Reading an antibody interface on a potassium channel tetramerization domain-containing protein

The target is a K channel tetramerization domain-containing protein from Bilateria, possibly a single domain of it, and the binder is an antibody Fv.

Target: MSEERSMVNVLVNVCRFSTSRNTLLWDKSSFFSVLLSGRIPSCKDEEGAYFIDRDPTVFAFILNYLRTGELNLVGIDPVTLKNEAQFYGLDSLGF

Starting design: VH: QVQLQQPGTELVKPGASVKLSCKASGYTLTKSHSHWVKQRPGQGLEWIGHIHADRGYTNYNEKFKRMATLTVDKSSSTAYMQLSSLTSEDSAVYYCARTSEKIPIAMYYWGQGTSVTVSS VL: EIQMTQTTSSLSASLGDRVTISCRASQDISKVLNWYQQKPDGTVKLLIYYTDKLASGVPSRFSGSGSGTDYSLTISNLEQEDIATYFCQQVYSSQRTFGGGTKLEIK

A model of the two together, with the target as the first chain:
Amino acid sequence: MSEERSMVNVLVNVCRFSTSRNTLLWDKSSFFSVLLSGRIPSCKDEEGAYFIDRDPTVFAFILNYLRTGELNLVGIDPVTLKNEAQFYGLDSLGF
Amino acid sequence: QVQLQQPGTELVKPGASVKLSCKASGYTLTKSHSHWVKQRPGQGLEWIGHIHADRGYTNYNEKFKRMATLTVDKSSSTAYMQLSSLTSEDSAVYYCARTSEKIPIAMYYWGQGTSVTVSS
Amino acid sequence: EIQMTQTTSSLSASLGDRVTISCRASQDISKVLNWYQQKPDGTVKLLIYYTDKLASGVPSRFSGSGSGTDYSLTISNLEQEDIATYFCQQVYSSQRTFGGGTKLEIK
Repeated sequence: MSEERSMVNVLVNVCRFSTSRNTLLWDKSSFFSVLLSGRIPSCKDEEGAYFIDRDPTVFAFILNYLRTGELNLVGIDPVTLKNEAQFYGLDSLGF
Repeated sequence: QVQLQQPGTELVKPGASVKLSCKASGYTLTKSHSHWVKQRPGQGLEWIGHIHADRGYTNYNEKFKRMATLTVDKSSSTAYMQLSSLTSEDSAVYYCARTSEKIPIAMYYWGQGTSVTVSS
Repeated sequence: EIQMTQTTSSLSASLGDRVTISCRASQDISKVLNWYQQKPDGTVKLLIYYTDKLASGVPSRFSGSGSGTDYSLTISNLEQEDIATYFCQQVYSSQRTFGGGTKLEIK
């Protein structure tokens, strides 16, 4: 199985997310591209999950965008999402 | 320059299906969505659905999901919409549109539309 | 689904006028609203996205505003080429919906 399809666990605050490398690397200019490159030390928990000290509710919207390219903004403040997208280096979430 | 090419007209008999095409040229939009929009004569615009050009994920307006099927051929940069079991109420102009890679919330590039006429 | 209402279906104005087209959402859409122009020949183009951002190549005489449920498109110094039908669109929900359109004519 290619490394792009391998599972990645991300702990955002107290919430654990599982996804593929391919999903996180969809935008190669993003924070996730740097995080998964191995060139910069990353904070991991005891089980190897990448730790991110951010809002997990907004991260769920970010992750769905990375999976599908779809934006469903019901239930989220677009300004809050835009600010978090900027942290994650997702310039493709322009509005 | 991104251009979306659609055939001008399609004549179809009631009960038949039609497959509409939308060919992108001048630039490859790998992180964009192809959208389809219906406009009946003298009426407004109605969103049918979209498909992600690279990943193939689809999202449909619930009104159309039983009759419309969206696909993409990446090698030819062509998006397709198949409409099945057509009736006279499906006579309309059908536009394709695409988002840009930086502005996913807007239909940035538009085709000229295909006029579909459903008649005996 | 989120309904978008443009109560004025047709509007007449003179060259050089300032024209405002209104659009109302059935719920708060947090400014995730676009405007499109459809020329009489059927050609459609994006004018404004996210309430007030001009799309590339759109003249600065076009502007947008609004928040919550109430939005508007303003055309200052109306020109002949602005004869068109104008549609708002919400993209706050993934179930995108358009307003019914406002046809602008020159007296």

All structures and outcomes here come from computation, not from binding measurements. Numbering runs sequentially along each chain, not by an antibody scheme. Binder residues are marked heavy-chain or light-chain, and unmarked ones belong to the target.

At the start, heavy-chain CDR-H1 and CDR-H2 lie across W26, D27 and R67 through E70, while CDR-H3 reaches L71 and L93 through F95. The light chain covers E70, N72 through V74, P78 and F95. Each round makes replacements in the parent sequence, the best design so far.

Round 1. Problem: Heavy-chain R55 rests on W26, and light-chain S94 on E70 and N72. Will heavy-chain R55->Q/light-chain S94->D let the modelled binder engage the target more strongly? Solution: No, far less strongly in the prediction, so the parent sequence stays. No reliable pose emerges. Aspartate may be repelled by E70, and glutamine gives up a positive charge beside the W26 ring, but the effects cannot be separated.

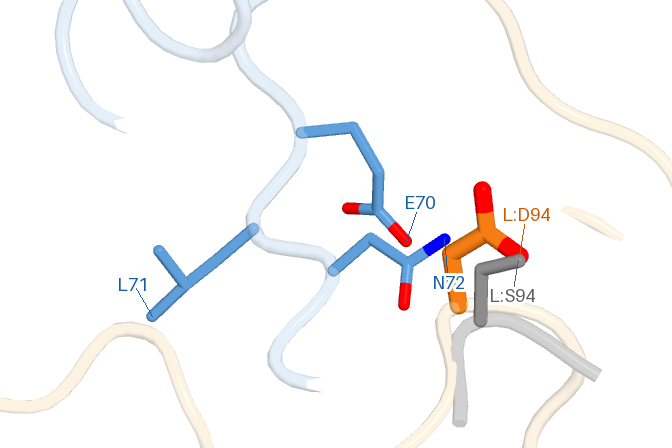
Light-chain S94->D near target E70, L71 and N72, with the old side chain gray, the new one orange and the target blue. In every panel, a dashed line is a polar contact in that particular model; the discussion ignores those that don't recur across predictions.

Round 2. Problem: Heavy-chain R55 touches W26, heavy-chain Y57 covers R67 and T68, and heavy-chain K102 pairs backbones with G94. Is heavy-chain R55->K/Y57->H/K102->H predicted to help or harm binding? Solution: It helps in the prediction and becomes the parent sequence. Lysine spans W26, R67 and T68 and hydrogen-bonds to the L66 backbone. Heavy-chain H57 keeps T68, and heavy-chain H102 adds a bond to the D91 backbone. These bonds may outweigh a lost salt bridge between light-chain R96 and E70.

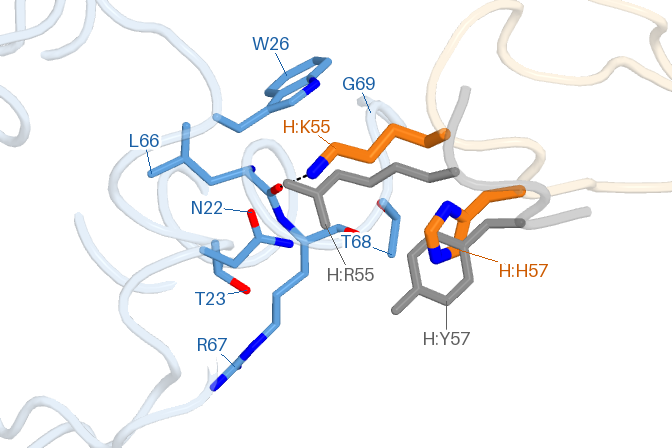
Heavy-chain R55->K/Y57->H beside target W26, L66, R67 and T68.

Round 3. Problem: Light-chain S30 touches P78, light-chain V32 touches L73 and P78, and light-chain Y50 meets F95. Predict the direction in which light-chain S30->M/V32->F/Y50->W shifts affinity. Solution: Sharply downward; predicted affinity drops, and the variant is discarded. The model cannot place it confidently. Enlarging all three side chains may overcrowd this hydrophobic patch.

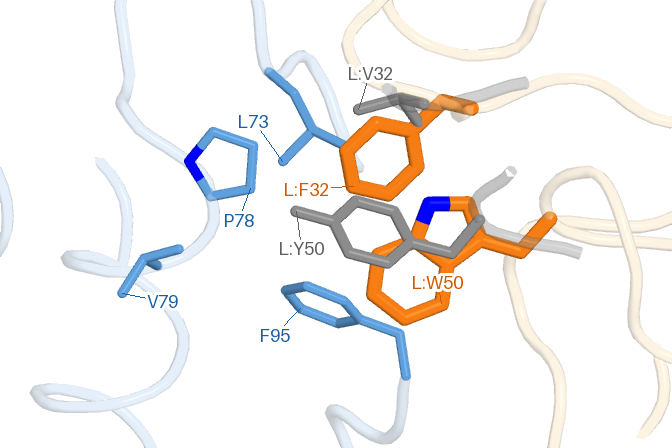
Light-chain V32->F/Y50->W near target L73, P78, V79 and F95.

Round 4. Problem: Heavy-chain H57 sits against T68, light-chain V91 grazes L73, and light-chain S93 grazes N72 and V74. Would one expect heavy-chain H57->P/light-chain V91->N/S93->K to bind less well than the parent sequence? Solution: Yes, weaker binding is expected, and nothing is kept. Proline hardly reaches T68, asparagine has no steady contact, and lysine only brushes V74. Light-chain Y92 loses its backbone pairing with L73, suggesting that altering its neighbors unsettles CDR-L3.

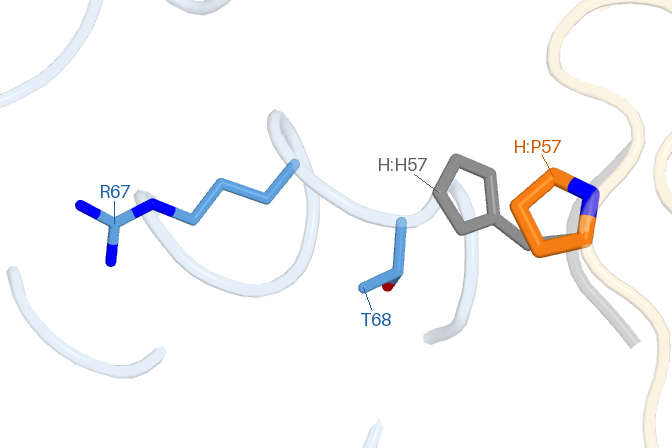
Heavy-chain H57->P beside target R67 and T68.

Round 5. Problem: Heavy-chain K31 lies against W26, D27 and S92, and heavy-chain N59 skims E70. Light-chain Y92 pairs backbones with L73 and covers L73 and V74. Will heavy-chain K31->W/N59->H/light-chain Y92->V strengthen modelled engagement? Solution: No, predicted binding is much weaker, and the parent sequence stands. Without a trustworthy pose, contacts cannot explain this, though valine may be too short to cover L73.

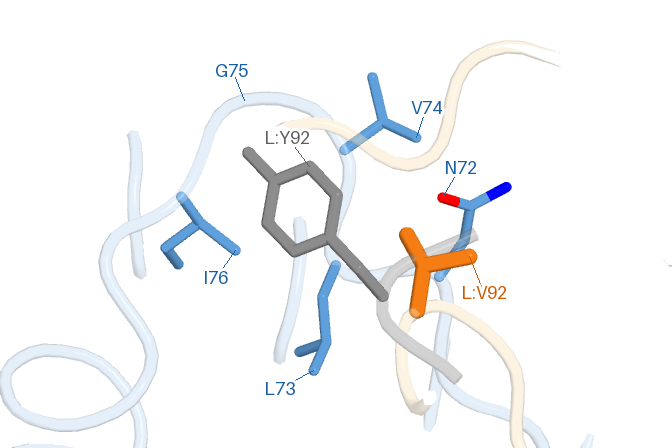
Light-chain Y92->V beside target N72 through I76.

Round 6. Problem: Heavy-chain K31 contacts W26, D27 and S92, and light-chain S30 contacts P78. Does heavy-chain K31->F/light-chain S30->E help or harm predicted binding? Solution: Neither, really, so the parent sequence is retained. Both new residues keep the old contacts, although glutamate brings a like charge near D77. Heavy-chain position 31 apparently does not need a positive charge.

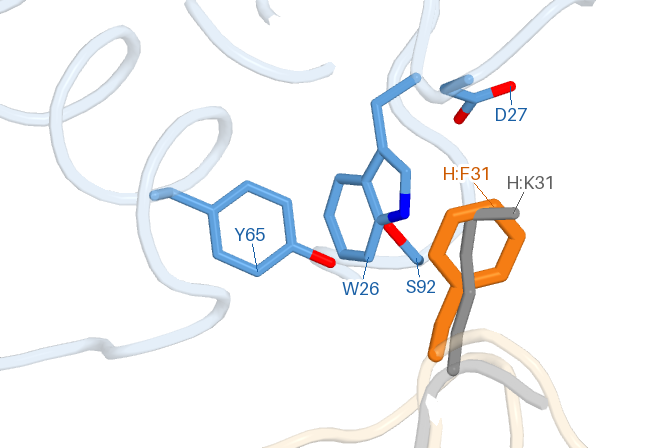
Heavy-chain K31->F near target W26, D27, Y65 and S92.

Round 7. Problem: Heavy-chain H33 hydrogen-bonds to the G69 backbone, heavy-chain H52 rests on W26 and G69, and heavy-chain E101 brushes S92. Which way does heavy-chain H33->N/H52->N/E101->D shift predicted affinity? Solution: Upward; predicted affinity rises, and all three are carried forward. Heavy-chain N33 preserves the G69 bond, while heavy-chain N52 and D101 touch the target only lightly. E70 gains contact with heavy-chain H50 and hydrogen bonds from heavy-chain N59 and light-chain S94. The smaller side chains may let these neighbors settle around it.

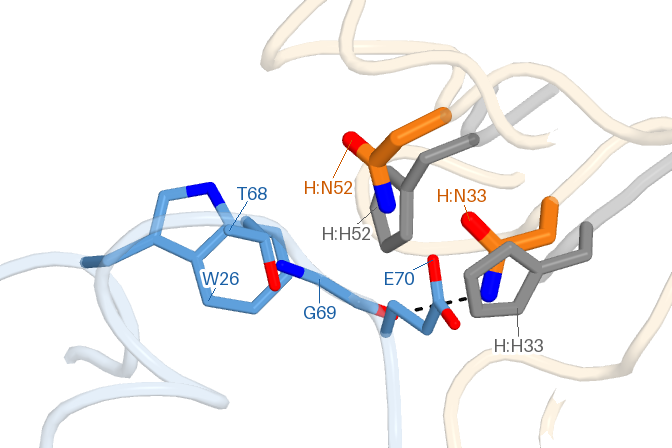
Heavy-chain H33->N/H52->N near target W26, T68, G69 and E70.

Round 8. Problem: Heavy-chain N59 hydrogen-bonds to E70, and heavy-chain I105 leans on F95. Would one anticipate weaker binding from heavy-chain N59->V/I105->M? Solution: No, comparable binding is predicted, and neither is adopted. Valine touches E70 without the bond, methionine keeps F95, and heavy-chain P104 gains Y65. That E70 bond seems dispensable, or its loss is offset.

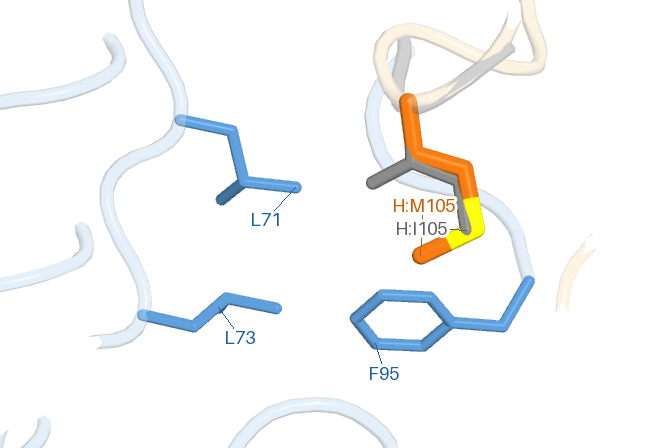
Heavy-chain I105->M near target L71, L73 and F95.

Round 9. Problem: Heavy-chain K55 spans W26, R67 and T68 and bonds to L66. Heavy-chain D101 skims D91 and S92, and light-chain Y50 covers P78 and F95. Will heavy-chain K55->Q/D101->T/light-chain Y50->I make modelled engagement stronger? Solution: No, far weaker in the prediction; the parent sequence remains. Glutamine holds L66 and R67 but loses W26 and T68, isoleucine loses P78, and threonine just grazes S92. Reduced coverage of both patches is a plausible cause.

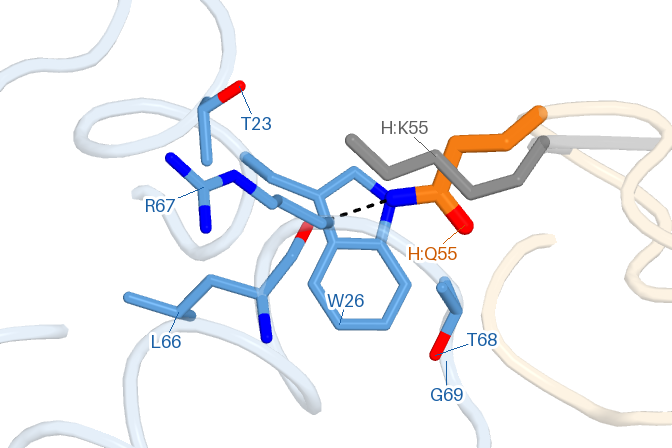
Heavy-chain K55->Q near target W26 and L66 through G69.

Round 10. Problem: Heavy-chain N52 brushes W26, T68 and G69, and light-chain S30 touches P78. Light-chain Y92 covers L73 and V74 and bonds to the L73 and G75 backbones. Is heavy-chain N52->S/light-chain S30->D/Y92->S predicted to help or harm binding? Solution: It harms predicted binding greatly and is dropped. The pose changes: heavy-chain S52 now grazes S92, aspartate meets V74 and G75, and light-chain S92 retains only the L73 backbone pairing. Losing the ring's hydrophobic contact may let the binder slide.

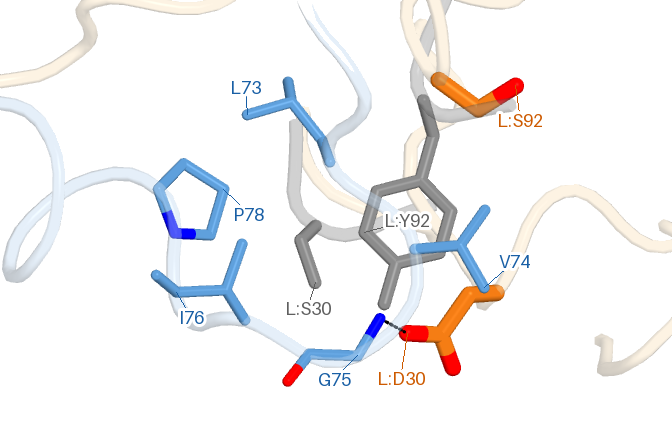
Light-chain S30->D/Y92->S near target L73 through I76 and P78.

Round 11. Problem: Heavy-chain N52 lightly meets W26, T68 and G69, heavy-chain N59 bonds to E70, and heavy-chain D101 skims D91 and S92. Predict how heavy-chain N52->I/N59->D/D101->T shifts affinity. Solution: Steeply downward in the prediction, leaving the parent sequence in place. No dependable pose is found. Aspartate could repel E70, and branched isoleucine may fit poorly beside G69.

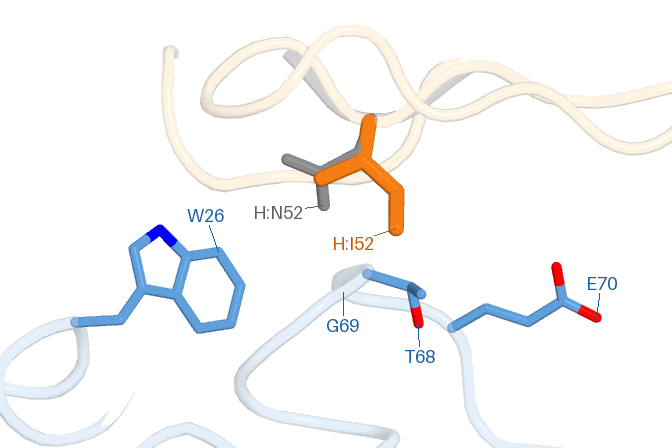
Heavy-chain N52->I, laid onto the earlier design's pose, near target W26, T68, G69 and E70.

Round 12. Problem: Heavy-chain K31 touches W26, D27 and S92, heavy-chain D101 brushes D91 and S92, and heavy-chain P104 rests on L93. Would one expect heavy-chain K31->Y/D101->T/P104->V to bind less well? Solution: No, similar binding is expected, and the parent sequence is unchanged. The old contacts persist, tyrosine adds a bond to the K28 backbone, and valine pairs backbones with G94, while light-chain Y50 loses P78. Threonine is tolerated here, so it probably does not explain rounds 9 and 11 alone.

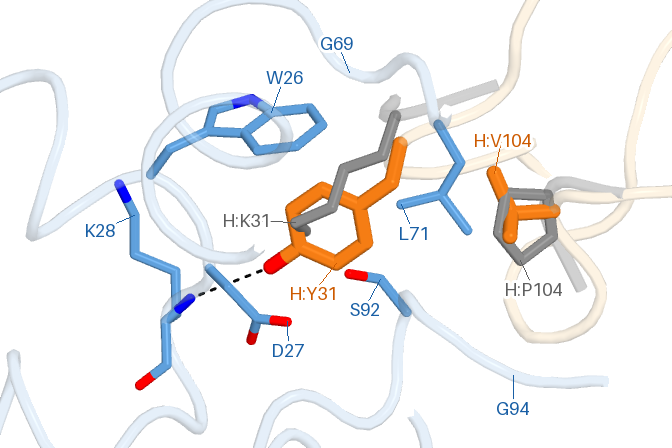
Heavy-chain K31->Y/P104->V near target W26, D27, K28 and G94.

Round 13. Problem: Light-chain Y92 covers L73 and V74 and bonds to the L73 and G75 backbones; light-chain S93 grazes N72 and V74. Will light-chain Y92->F/S93->N let the modelled binder engage more strongly? Solution: No, less strongly in the prediction, so it is set aside. Phenylalanine keeps the hydrophobic contacts but neither bond, and asparagine remains peripheral. Light-chain S94 also loses N72 and its E70 bond, suggesting that the loop shifts.

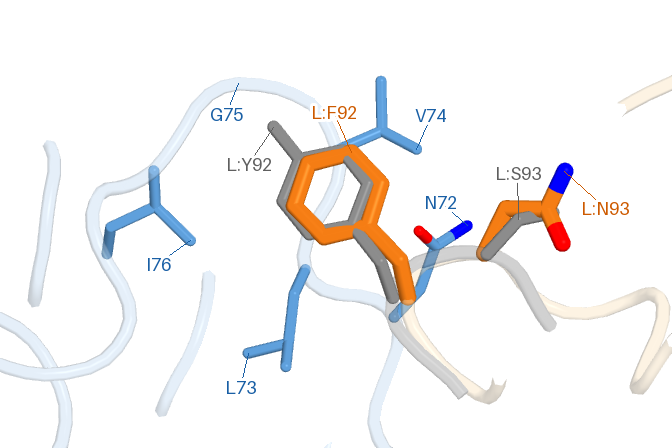
Light-chain Y92->F/S93->N beside target N72 through I76.

Round 14. Problem: Light-chain Y50 covers P78 and F95, light-chain Y92 holds L73 through G75, and light-chain S94 bonds to E70 and touches N72. Does light-chain Y50->M/Y92->G/S94->Y help or harm predicted binding? Solution: It harms it and is not kept. Methionine reaches L73, P78 and F95, but glycine merely skims N72 and V74, and tyrosine meets E70 without bonding. Heavy-chain N59 also loses E70. The weakened CDR-L3 contacts probably outweigh the gains.

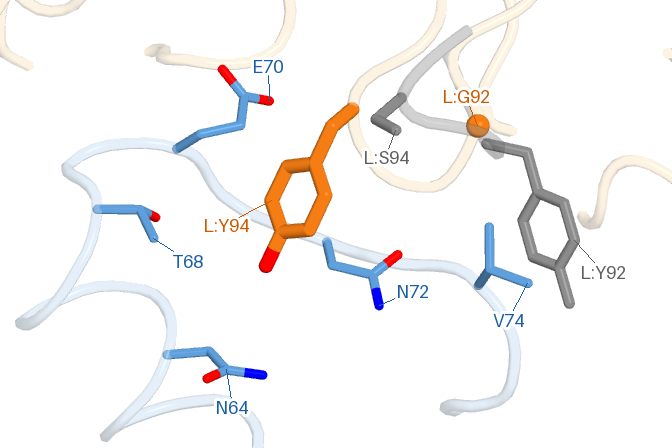
Light-chain Y92->G/S94->Y near target E70, N72 and V74, with the old binder laid onto the new pose.

Round 15. Problem: Heavy-chain N52 brushes W26, T68 and G69, heavy-chain I105 touches F95, and light-chain Y50 covers P78 and F95. In which direction does heavy-chain N52->H/I105->R/light-chain Y50->W move predicted affinity? Solution: Far downward; the parent sequence stays. Histidine regains W26 and G69, and tryptophan keeps P78 and F95. Arginine leaves F95 for a salt bridge with E70 and a bond to the L71 backbone. Meanwhile heavy-chain N33 loses its G69 bond, and heavy-chain H50 and N59 lose their hold on E70. The new salt bridge may disrupt a better arrangement.

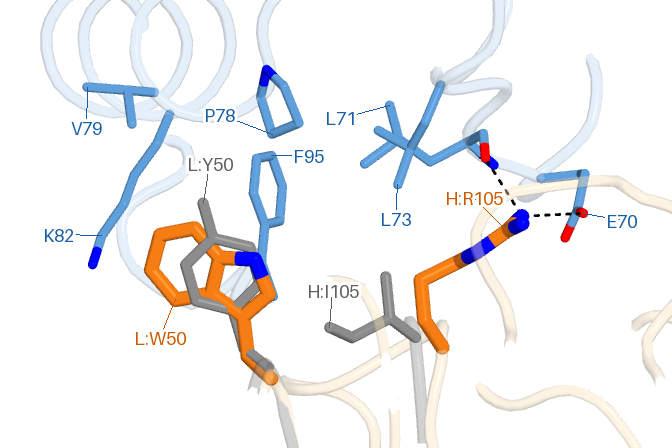
Heavy-chain I105->R/light-chain Y50->W near target E70, L71, P78 and F95.

Round 16. Problem: Heavy-chain H102 bonds to the D91 and G94 backbones, and light-chain Y92 holds L73 through G75. Would one anticipate weaker binding from heavy-chain H102->K/light-chain Y92->L? Solution: No, comparable binding is predicted, and the parent sequence carries on. Lysine keeps the G94 pairing, and leucine both pairs with and rests against L73. The lost D91 and G75 bonds thus appear secondary.

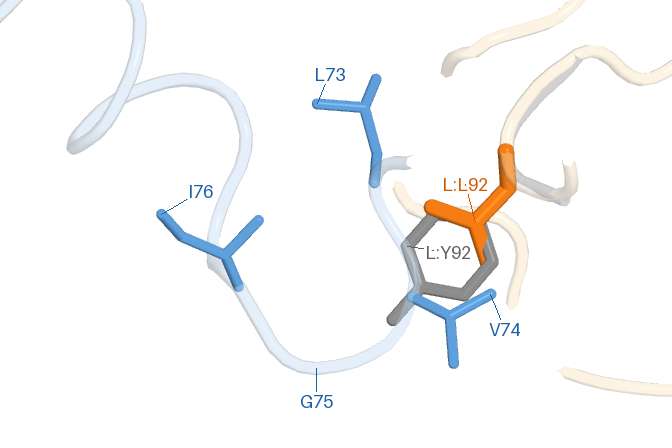
Light-chain Y92->L beside target L73 through I76.

Round 17. Problem: Heavy-chain I103 grazes S92 and G94, and heavy-chain I105 leans on F95. Will heavy-chain I103->D/I105->L strengthen modelled engagement? Solution: Yes, stronger binding is predicted, and this becomes the parent sequence. Aspartate touches F95, leucine spans L71 and F95, heavy-chain P104 gains Y65 and L71, and heavy-chain H57 gains E70. CDR-H3 seems to fill the hydrophobic patch better, though neither replacement is tested alone.

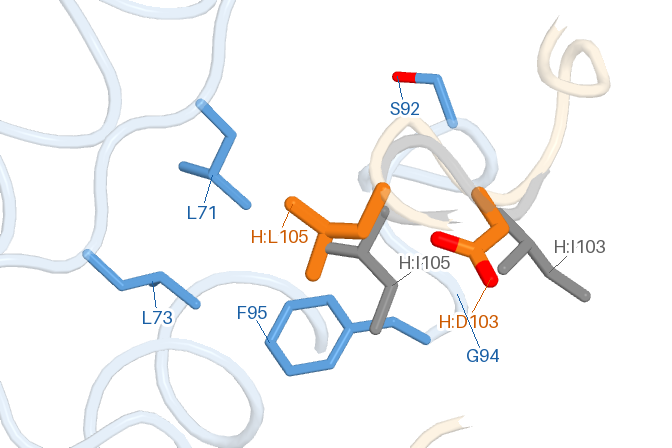
Heavy-chain I103->D/I105->L near target L71, S92, G94 and F95.

The best design combines rounds 2, 7 and 17. It has a confidently modelled interface and is predicted to bind far better than the start.

Final design: VH: QVQLQQPGTELVKPGASVKLSCKASGYTLTKSNSHWVKQRPGQGLEWIGHINADKGHTNYNEKFKRMATLTVDKSSSTAYMQLSSLTSEDSAVYYCARTSDHDPLAMYYWGQGTSVTVSS VL: EIQMTQTTSSLSASLGDRVTISCRASQDISKVLNWYQQKPDGTVKLLIYYTDKLASGVPSRFSGSGSGTDYSLTISNLEQEDIATYFCQQVYSSQRTFGGGTKLEIK

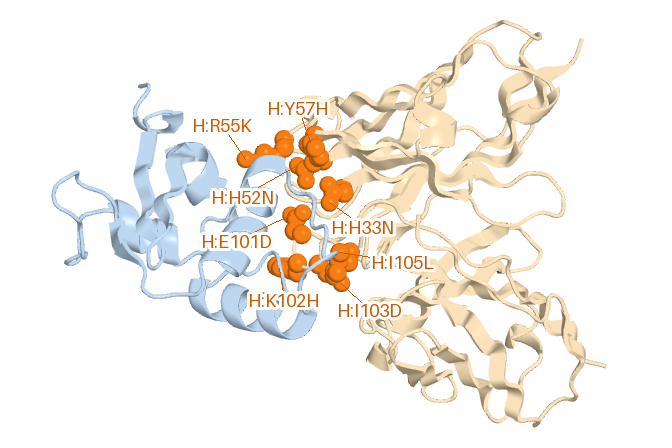
The final complex, with the target pale blue, the binder pale orange and side chains that differ from the start as orange spheres.

What does this target want? Since replacements come in groups, each preference is an inference. On the hydrophobic patch of Y65, L71, L93 and F95, the predictions favor heavy-chain P104 and an aliphatic residue at heavy-chain 105, with leucine alongside heavy-chain D103 faring best. Heavy-chain 102 supplies backbone pairing to G94 as either histidine or lysine.

Around W26 and L66 through E70, they favor lysine at heavy-chain 55, histidine at heavy-chain 57 and compact asparagines at heavy-chain 33 and 52. E70 suits neutral hydrogen-bond donors such as heavy-chain N59 and light-chain S94. Heavy-chain 31 tolerates lysine, phenylalanine or tyrosine.

At L73, the predictions favor a light-chain 92 residue that combines hydrophobic contact with backbone pairing, as tyrosine and leucine do. Light-chain V32 and Y50 are best left against P78 and F95, respectively.

They disfavor designs with aspartate facing E70, glutamine at heavy-chain 55, arginine at heavy-chain 105, tiny residues at light-chain 92, or heavy added bulk around P78.